# Design review: a minibinder against an EthD family reductase

The target was an EthD family reductase from Pseudomonadota.

Target sequence: MIKVSVFYRNEPGARFDFDYYTTKHLPLVRDKLGTALTGIAADKGIAGGAPGSAPTYVAIAHLYFESVESFQAAFNPVAEAILGDIPNYTDLQPDLQISEVAVNASRSEKGEMRIHGH

Starting binder sequence: QKSEDEREYDALVRSYENDPKRDMIILFGLQKLHIMLELEGDPRSLKLAKKVEKLMEKVEARRKARQ

Co-folded model of the target and the binder:
Amino acid sequence: MIKVSVFYRNEPGARFDFDYYTTKHLPLVRDKLGTALTGIAADKGIAGGAPGSAPTYVAIAHLYFESVESFQAAFNPVAEAILGDIPNYTDLQPDLQISEVAVNASRSEKGEMRIHGH
Amino acid sequence: QKSEDEREYDALVRSYENDPKRDMIILFGLQKLHIMLELEGDPRSLKLAKKVEKLMEKVEARRKARQ
Repeated sequence: MIKVSVFYRNEPGARFDFDYYTTKHLPLVRDKLGTALTGIAADKGIAGGAPGSAPTYVAIAHLYFESVESFQAAFNPVAEAILGDIPNYTDLQPDLQISEVAVNASRSEKGEMRIHGH
Repeated sequence: QKSEDEREYDALVRSYENDPKRDMIILFGLQKLHIMLELEGDPRSLKLAKKVEKLMEKVEARRKARQ
């Protein structure tokens, strides 16, 4: 399982419309990528690591796939539609990283550790 | 014969030459292609990755000059 992460670095004066991002852009991404997308997460920056600092990234998204090949096959045909929507929510340049998922787990309400791997 | 990666690079060069309003999108595409080429790791792919790096520098410079 791999993860495609998209980072939006906090830059002075840059616009990022988080409501559009979560209610319009990410649903578009999910619809276009279809069943190849095995999971999705998005984060709003709260704070940076230095005392009193603004968050390093205003937003981070994580898109999960079975493999790099599955991502490429799903994304390449729809890249124009997905990337063309970016100006509708930000002027920031998205930064891309692909990672192998080493651990992905959460704790259930009953305290059981749930391993996520769709 | 050109590989799929080389055709993808050529398309990004065309976008750079013909559509300066799309530098954000072009740079994202170059980032993705660069990652794929480095993961493939063969000499032909790594040679193309260096071309991608140079184009990324040009696109980034033009994008920042427009802001």

All structures and binding effects described here were computed, not measured.

## 1. R63H

Carrying R63H, the modelled complex appeared less stable than the starting design, which remained the running best. R63, on binder helix 3, had only grazed target Q93, and histidine made no lasting contact. So faint an interaction did little to explain the loss.

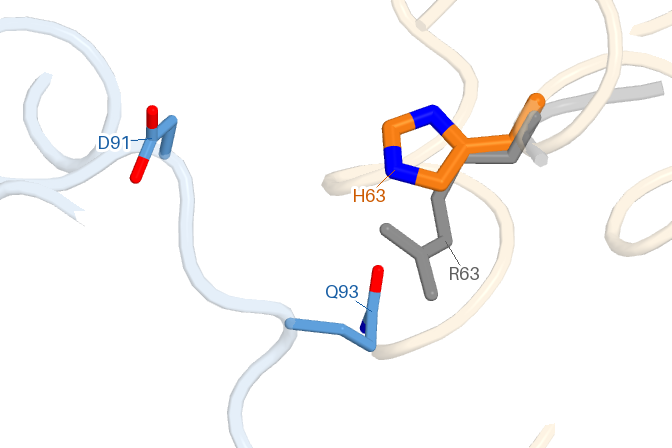
R63H near target D91 and Q93, with the old side chain in gray, the new one in orange and target residues in blue. Dashes in these pictures mark polar contacts in a single prediction; some don't hold up in repeat predictions, and the text doesn't count them.

## 2. M24N, I25E and Q31K

With M24N, I25E and Q31K, all on helix 2, the binder was predicted to hold the target about as tightly as the running best. N24 gave up methionine's packing against target I86, D91 and P94, but hydrogen-bonded to the D91 backbone and lay against Q93. E25 kept the contact with target L83 and added I86 and P87.

K31 traded glutamine's hydrogen bonds to the target backbone at P94 and L96 for a hydrogen bond to Q93 and a salt bridge with D95. Gains and losses may have cancelled, and none of the substitutions was kept.

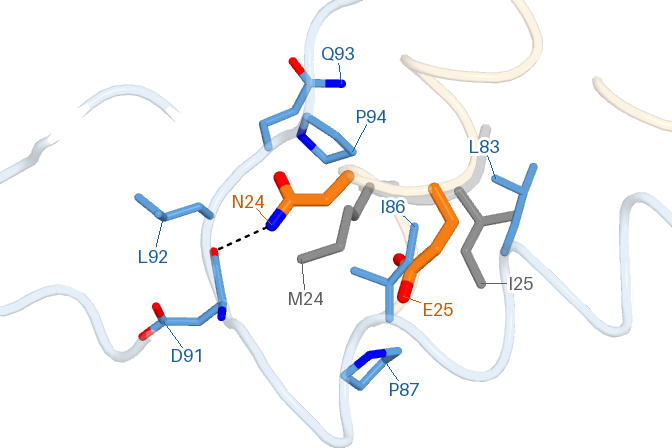
M24N and I25E among target L83, I86, P87, D91 and Q93.

## 3. M24N and I35V

The M24N and I35V variant behaved as a compromised binder in the predictions and was dropped. N24 again lost the packing on target I86 and P94. The shorter V35 still touched target I98 but no longer reached L96, and binder F28 lost contact with target F75. Reduced hydrophobic coverage was a plausible cause, though neither substitution was isolated.

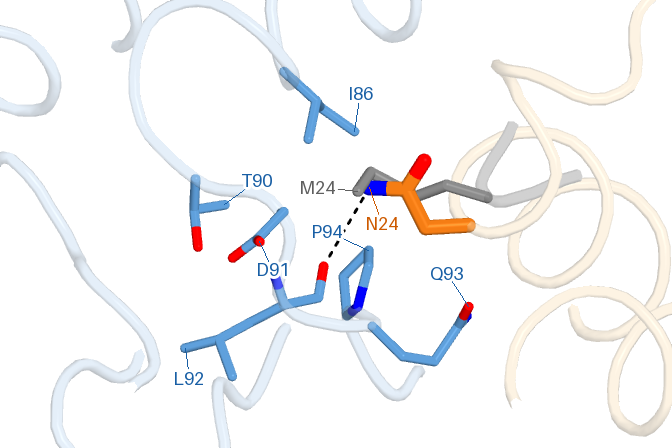
M24N beside target I86, L92, Q93 and P94.

## 4. F28M, G29E and R63H

The model suggested that F28M, G29E and R63H left affinity far lower than before. Binder F28 had rested against target F75, L83, P94 and L96, while G29 and R63 had made little or no contact. The variant could not be placed reliably on the target, so its contacts offered no explanation. It was discarded.

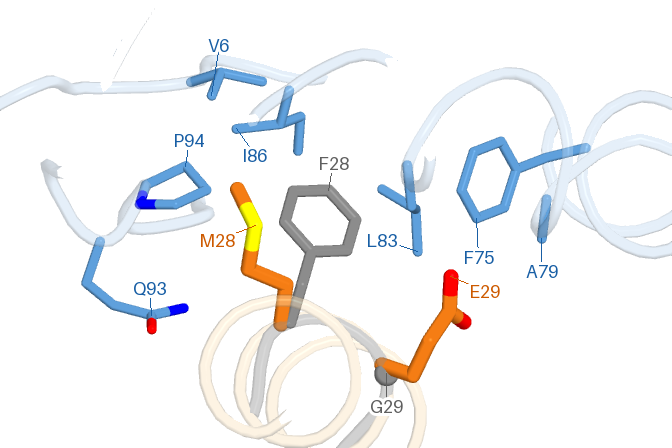
F28M and G29E laid onto the earlier design's pose, near target F75, L83, I86 and P94.

## 5. E8R and Q31L

Against the running best, E8R and Q31L were predicted to make a much poorer binder. No dependable binding arrangement emerged, and neither was retained. E8, on binder helix 1, had merely brushed target N76, whereas Q31 had hydrogen-bonded to the target backbone at P94 and L96. A leucine side chain cannot form those bonds, which made Q31L the likelier cause, although the charge reversal could have contributed.

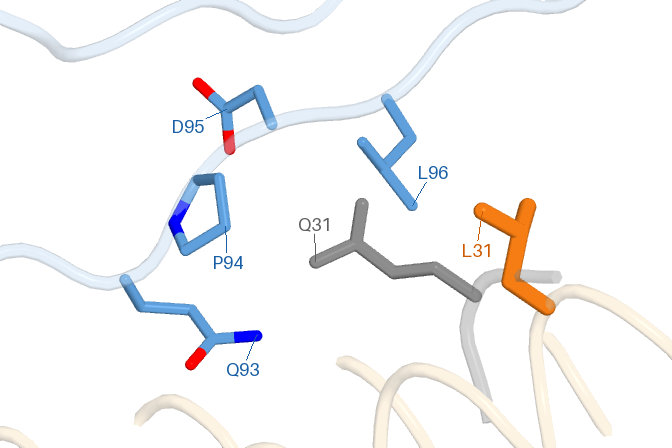
Q31L alongside target Q93, P94, D95 and L96.

## 6. F28M and K32Y

Carrying F28M and K32Y, the computed complex appeared about as stable as the running best. M28 kept target L83 and P94 and gained I86, but lost F75 and L96. Y32 lay against target F71, F75 and N76 and, like lysine, hydrogen-bonded to N76. The salt bridge from binder R22 to target E80 disappeared. These exchanges seemed to balance, and the starting design stayed in place.

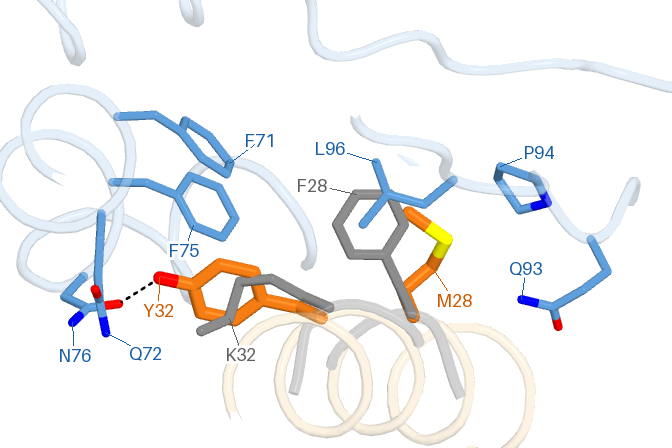
F28M and K32Y with target F71, F75, N76, P94 and L96.

## 7. K21S and K32Y

With K21S and K32Y, the binder was predicted to bind more tightly, and it became the running best. Y32 preserved lysine's contacts with target F71, F75 and L96 and its hydrogen bond to N76, and also packed against N76. Tyrosine plausibly suited this patch by offering a ring to the phenylalanines and a polar group to the asparagine.

The gain came although binder R22 lost its salt bridge to target E80 and binder Q31 its packing on target L96. Binder loop position 21 made no steady contact before or after, but the pairing prevented crediting tyrosine alone.

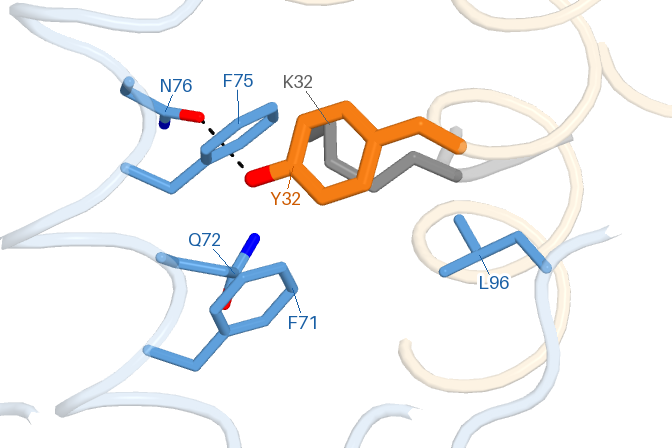
K32Y beside target F71, F75, N76 and L96.

## 8. Y32M

Variant Y32M behaved as a severely compromised binder in the model, with no reliable placement on the target. Methionine lacks the ring and hydroxyl that tyrosine had presented to target F71, F75 and N76. Since lysine had also hydrogen-bonded to N76, hydrophobicity alone seemed insufficient here. Y32 stayed.

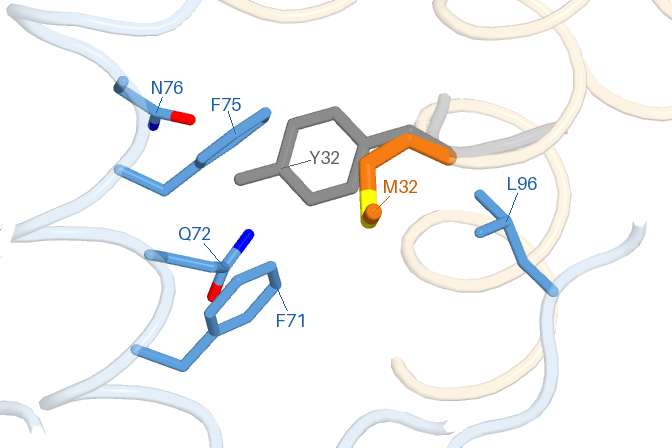
Y32M facing target F71, F75, N76 and L96.

## 9. I35W

The model suggested that I35W left affinity far below that of the running best. I35, on binder helix 2, had fitted against the target strand residues L96 and I98. The much larger indole may have been too bulky there, but no trustworthy complex was available to confirm it. Isoleucine was retained.

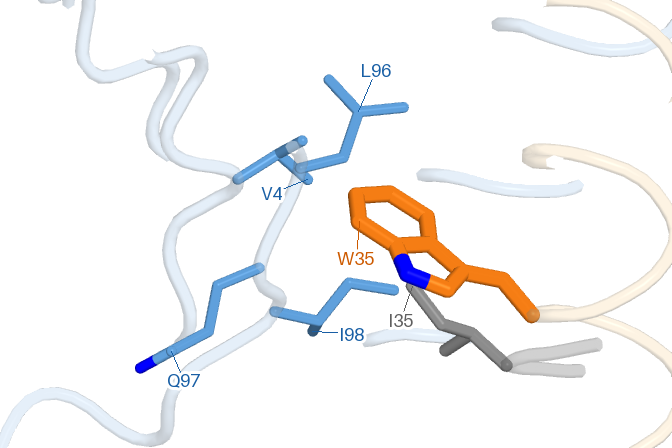
I35W near target V4, L96, Q97 and I98.

## 10. D23L, I25L and L39W

Against the running best, D23L, I25L and L39W were predicted to leave a far poorer binder, and they were set aside. L23 lost aspartate's marginal contact with target Q93, and L25 kept target L83 but lost P87. At the other end of helix 2, W39 touched target E69 as well as V68, while binder M36 lost target F71. The tryptophan may have disturbed neighbouring packing, but these modest shifts did not clearly account for so large a drop.

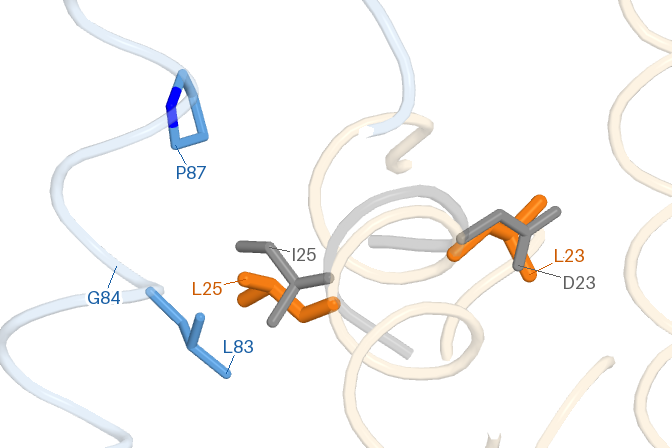
I25L and D23L with target L83, G84 and P87.

## 11. I25Q and F28Y

Carrying I25Q and F28Y, the modelled complex appeared much less stable than the running best, which stood. Binder I25 had covered target L83 and P87, and F28 had met target L83, P94 and L96. Both substitutions brought polar groups to a nonpolar surface, where burying them could be costly. The variant's position was too uncertain to tell which mattered more.

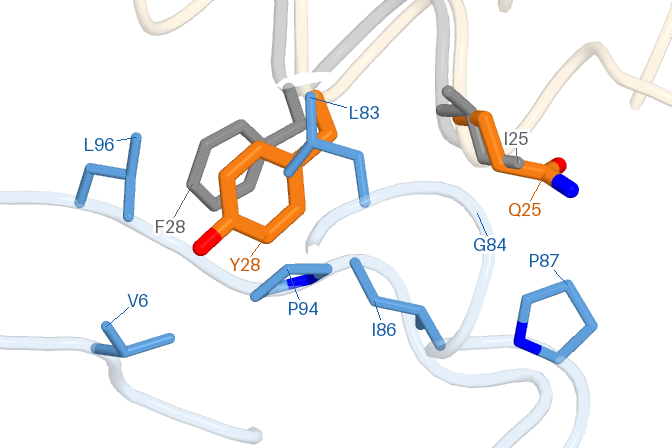
F28Y and I25Q among target V6, L83, P87, P94 and L96.

## 12. F28M

With F28M alone, the binder was predicted to hold the target more tightly, and the substitution was carried forward. M28 retained phenylalanine's contacts with target L83, P94 and L96 and added I86, although binder Y32 lost target L96. A flexible chain may have followed this hydrophobic surface better than a rigid ring.

This design differed from the neutral variant of trial 6 only by K21S. That suggested a role for the binder loop that direct contacts did not explain.

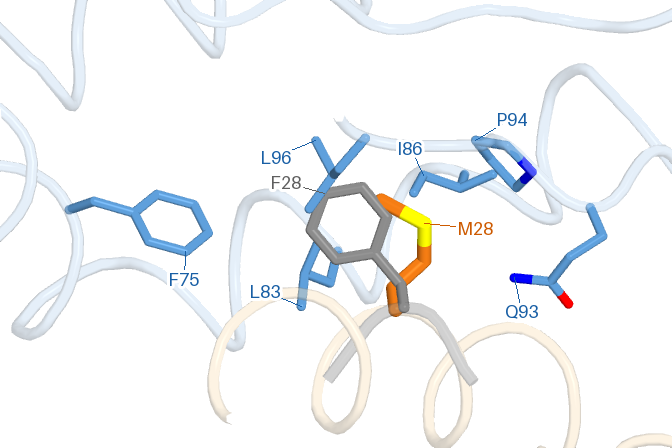
F28M among target F75, L83, I86, P94 and L96.

## 13. I25M, L27W and R63H

The variant with I25M, L27W and R63H behaved in the predictions as roughly equivalent to the running best and was not adopted. M25 kept target L83 and exchanged P87 for E80 and G84. W27 lay on target Q93, as leucine had, and added a hydrogen bond to the P94 backbone. H63 bonded to the backbone of target D91 and packed against Q93. Binder M24, however, lost its packing and backbone hydrogen bond with target Q93, perhaps offsetting those additions.

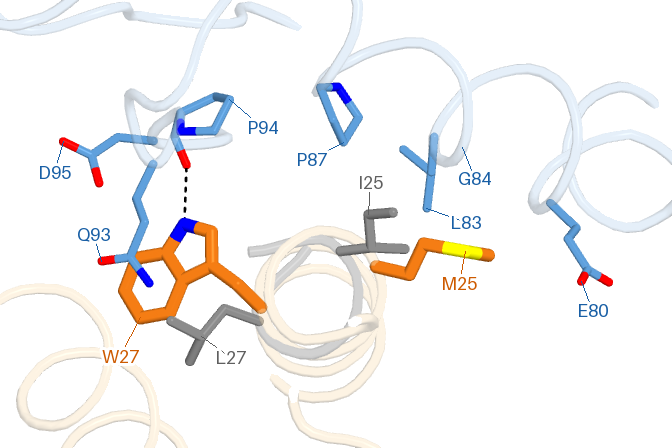
I25M and L27W near target E80, L83, G84, Q93 and P94.

## 14. P20E, I25M and L27W

The model suggested that P20E, I25M and L27W left affinity much lower than before, so the running best was unchanged. M25 touched target E80 and L83, W27 again bonded to the target P94 backbone, and binder R63 gained a salt bridge with target E11. Binder M24 lost target P87 and its backbone bond to Q93.

These contacts broadly resembled those of trial 13 and did not explain the drop. Binder position 20 made no steady contact either way, though removing its proline may have loosened the loop before helix 2.

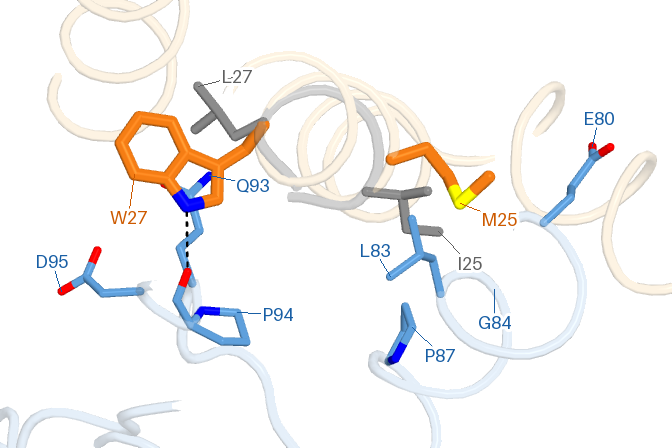
I25M and L27W with target E80, L83, P87, Q93 and P94.

## 15. E4D, Q31I and M36R

Against the running best, E4D, Q31I and M36R were predicted to give a far weaker binder. The variant had no credible bound position and was dropped. E4, on binder helix 1, had made no steady contact. Q31I removed the amide that bonded to the target backbone at P94 and L96, echoing trial 5, while M36R put a charge where methionine had met target V68 and F71. Either interface substitution could have been responsible.

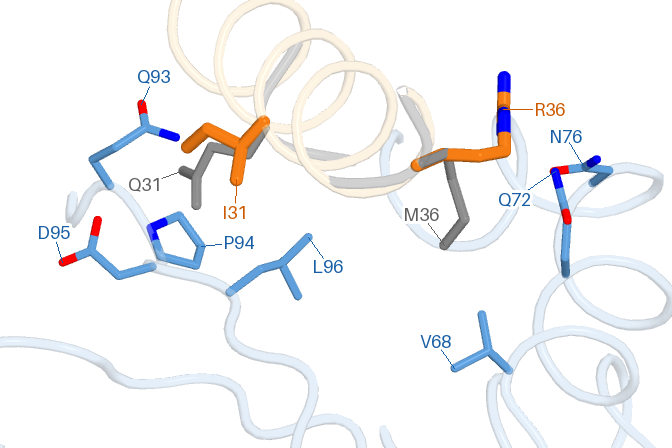
Q31I and M36R laid onto the earlier design's pose, near target V68, Q72, P94 and L96.

## 16. M24Q, M28D and Q67Y

Carrying M24Q, M28D and Q67Y, the computed complex appeared far less stable than the running best. Its geometry was unresolved, and nothing was kept. Together the binder's M24 and M28 had covered target L83, I86, P87, P94 and L96, while the terminal Q67 had no lasting contact. Burying aspartate on that nonpolar surface was probably the largest penalty, since a polar residue at position 24 had been tolerated in trial 2.

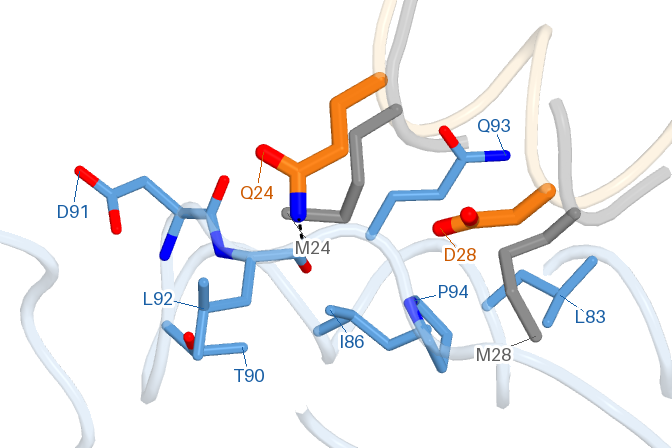
M24Q and M28D beside target L83, I86, D91, Q93 and P94.

## 17. R63H

With R63H alone, the binder was predicted to bind much more loosely than the running best, and arginine stayed. R63 had lightly touched target D91 and Q93, whereas H63 held no steady contact. Binder M24 also lost target P94 and its backbone bond to Q93, and binder M28 lost target I86. Arginine may therefore have helped seat helix 2 indirectly. Histidine had been tolerated in trial 13, where it reached the target in the company of I25M and L27W.

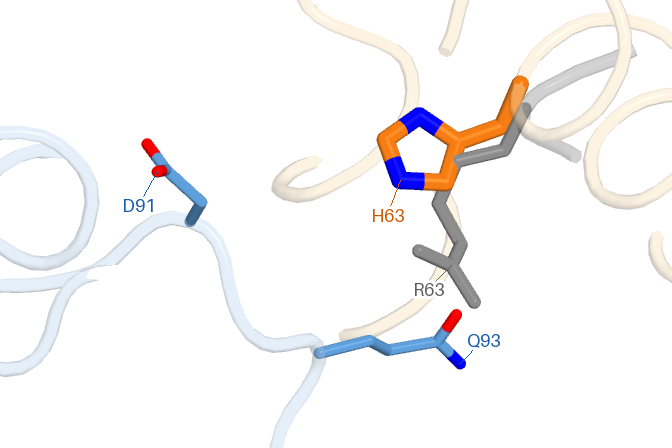
R63H next to target D91 and Q93.

## 18. M24I, L27W and G29E

The variant with M24I, L27W and G29E behaved as an improved binder in the model and became the running best. I24 kept target I86 and D91 but gave up methionine's other contacts, including the backbone bond to Q93. W27 kept target Q93, packed on P94 and hydrogen-bonded to its backbone, presumably through the indole NH. E29 rested against target L83, which glycine had only skimmed.

Elsewhere, binder I25 gained target G84, and binder R63 formed a salt bridge with target E11 and a hydrogen bond to the D91 backbone. Binder M28 lost target I86, and binder L39 lost target V68. The additions apparently outweighed the losses, but no single substitution could be credited.

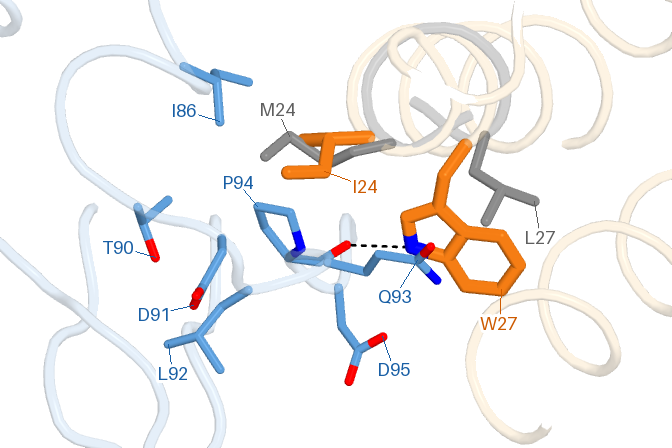
M24I and L27W among target I86, D91, Q93 and P94.

## The final design

The best design overall came from trial 18 and carried K21S, M24I, L27W, F28M, G29E and K32Y. It was predicted to bind far better than the starting design, with a confidently modelled interface.

Final sequence: QKSEDEREYDALVRSYENDPSRDIIIWMELQYLHIMLELEGDPRSLKLAKKVEKLMEKVEARRKARQ

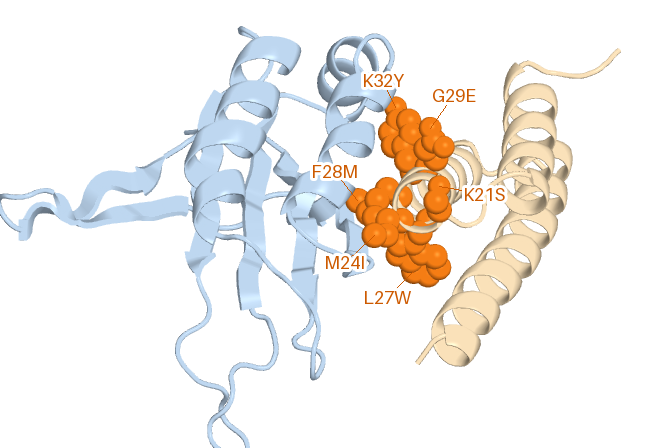
The whole final complex, with the target in pale blue, the binder in pale orange and side chains that differ from the start as orange spheres.

## What the target wanted from a binder

The predictions favored an interface carried by binder helix 2, largely hydrophobic but with well-placed hydrogen bonds. Nonpolar I24, I25 and M28 covered target L83, I86, P87, P94 and L96. Further along, medium-sized I35 met target L96 and I98, and M36 met target V68, F71 and Q72.

Hydrogen-bonding side chains were favored at binder positions 31 and 32: glutamine for the target backbone at P94 and L96, and tyrosine for target N76 and the adjacent phenylalanines. On helix 3, arginine was preferred at position 63, within reach of target E11 and D91. Binder S21, W27 and E29 entered only in combinations, so their individual value was less certain.

The predictions disfavored Y32M, I35W and R63H as single substitutions. Combined substitutions gave weaker grounds for avoiding aliphatic residues at binder position 31, tyrosine or aspartate at 28, valine at 35, arginine at 36, tryptophan at 39 and the loss of P20.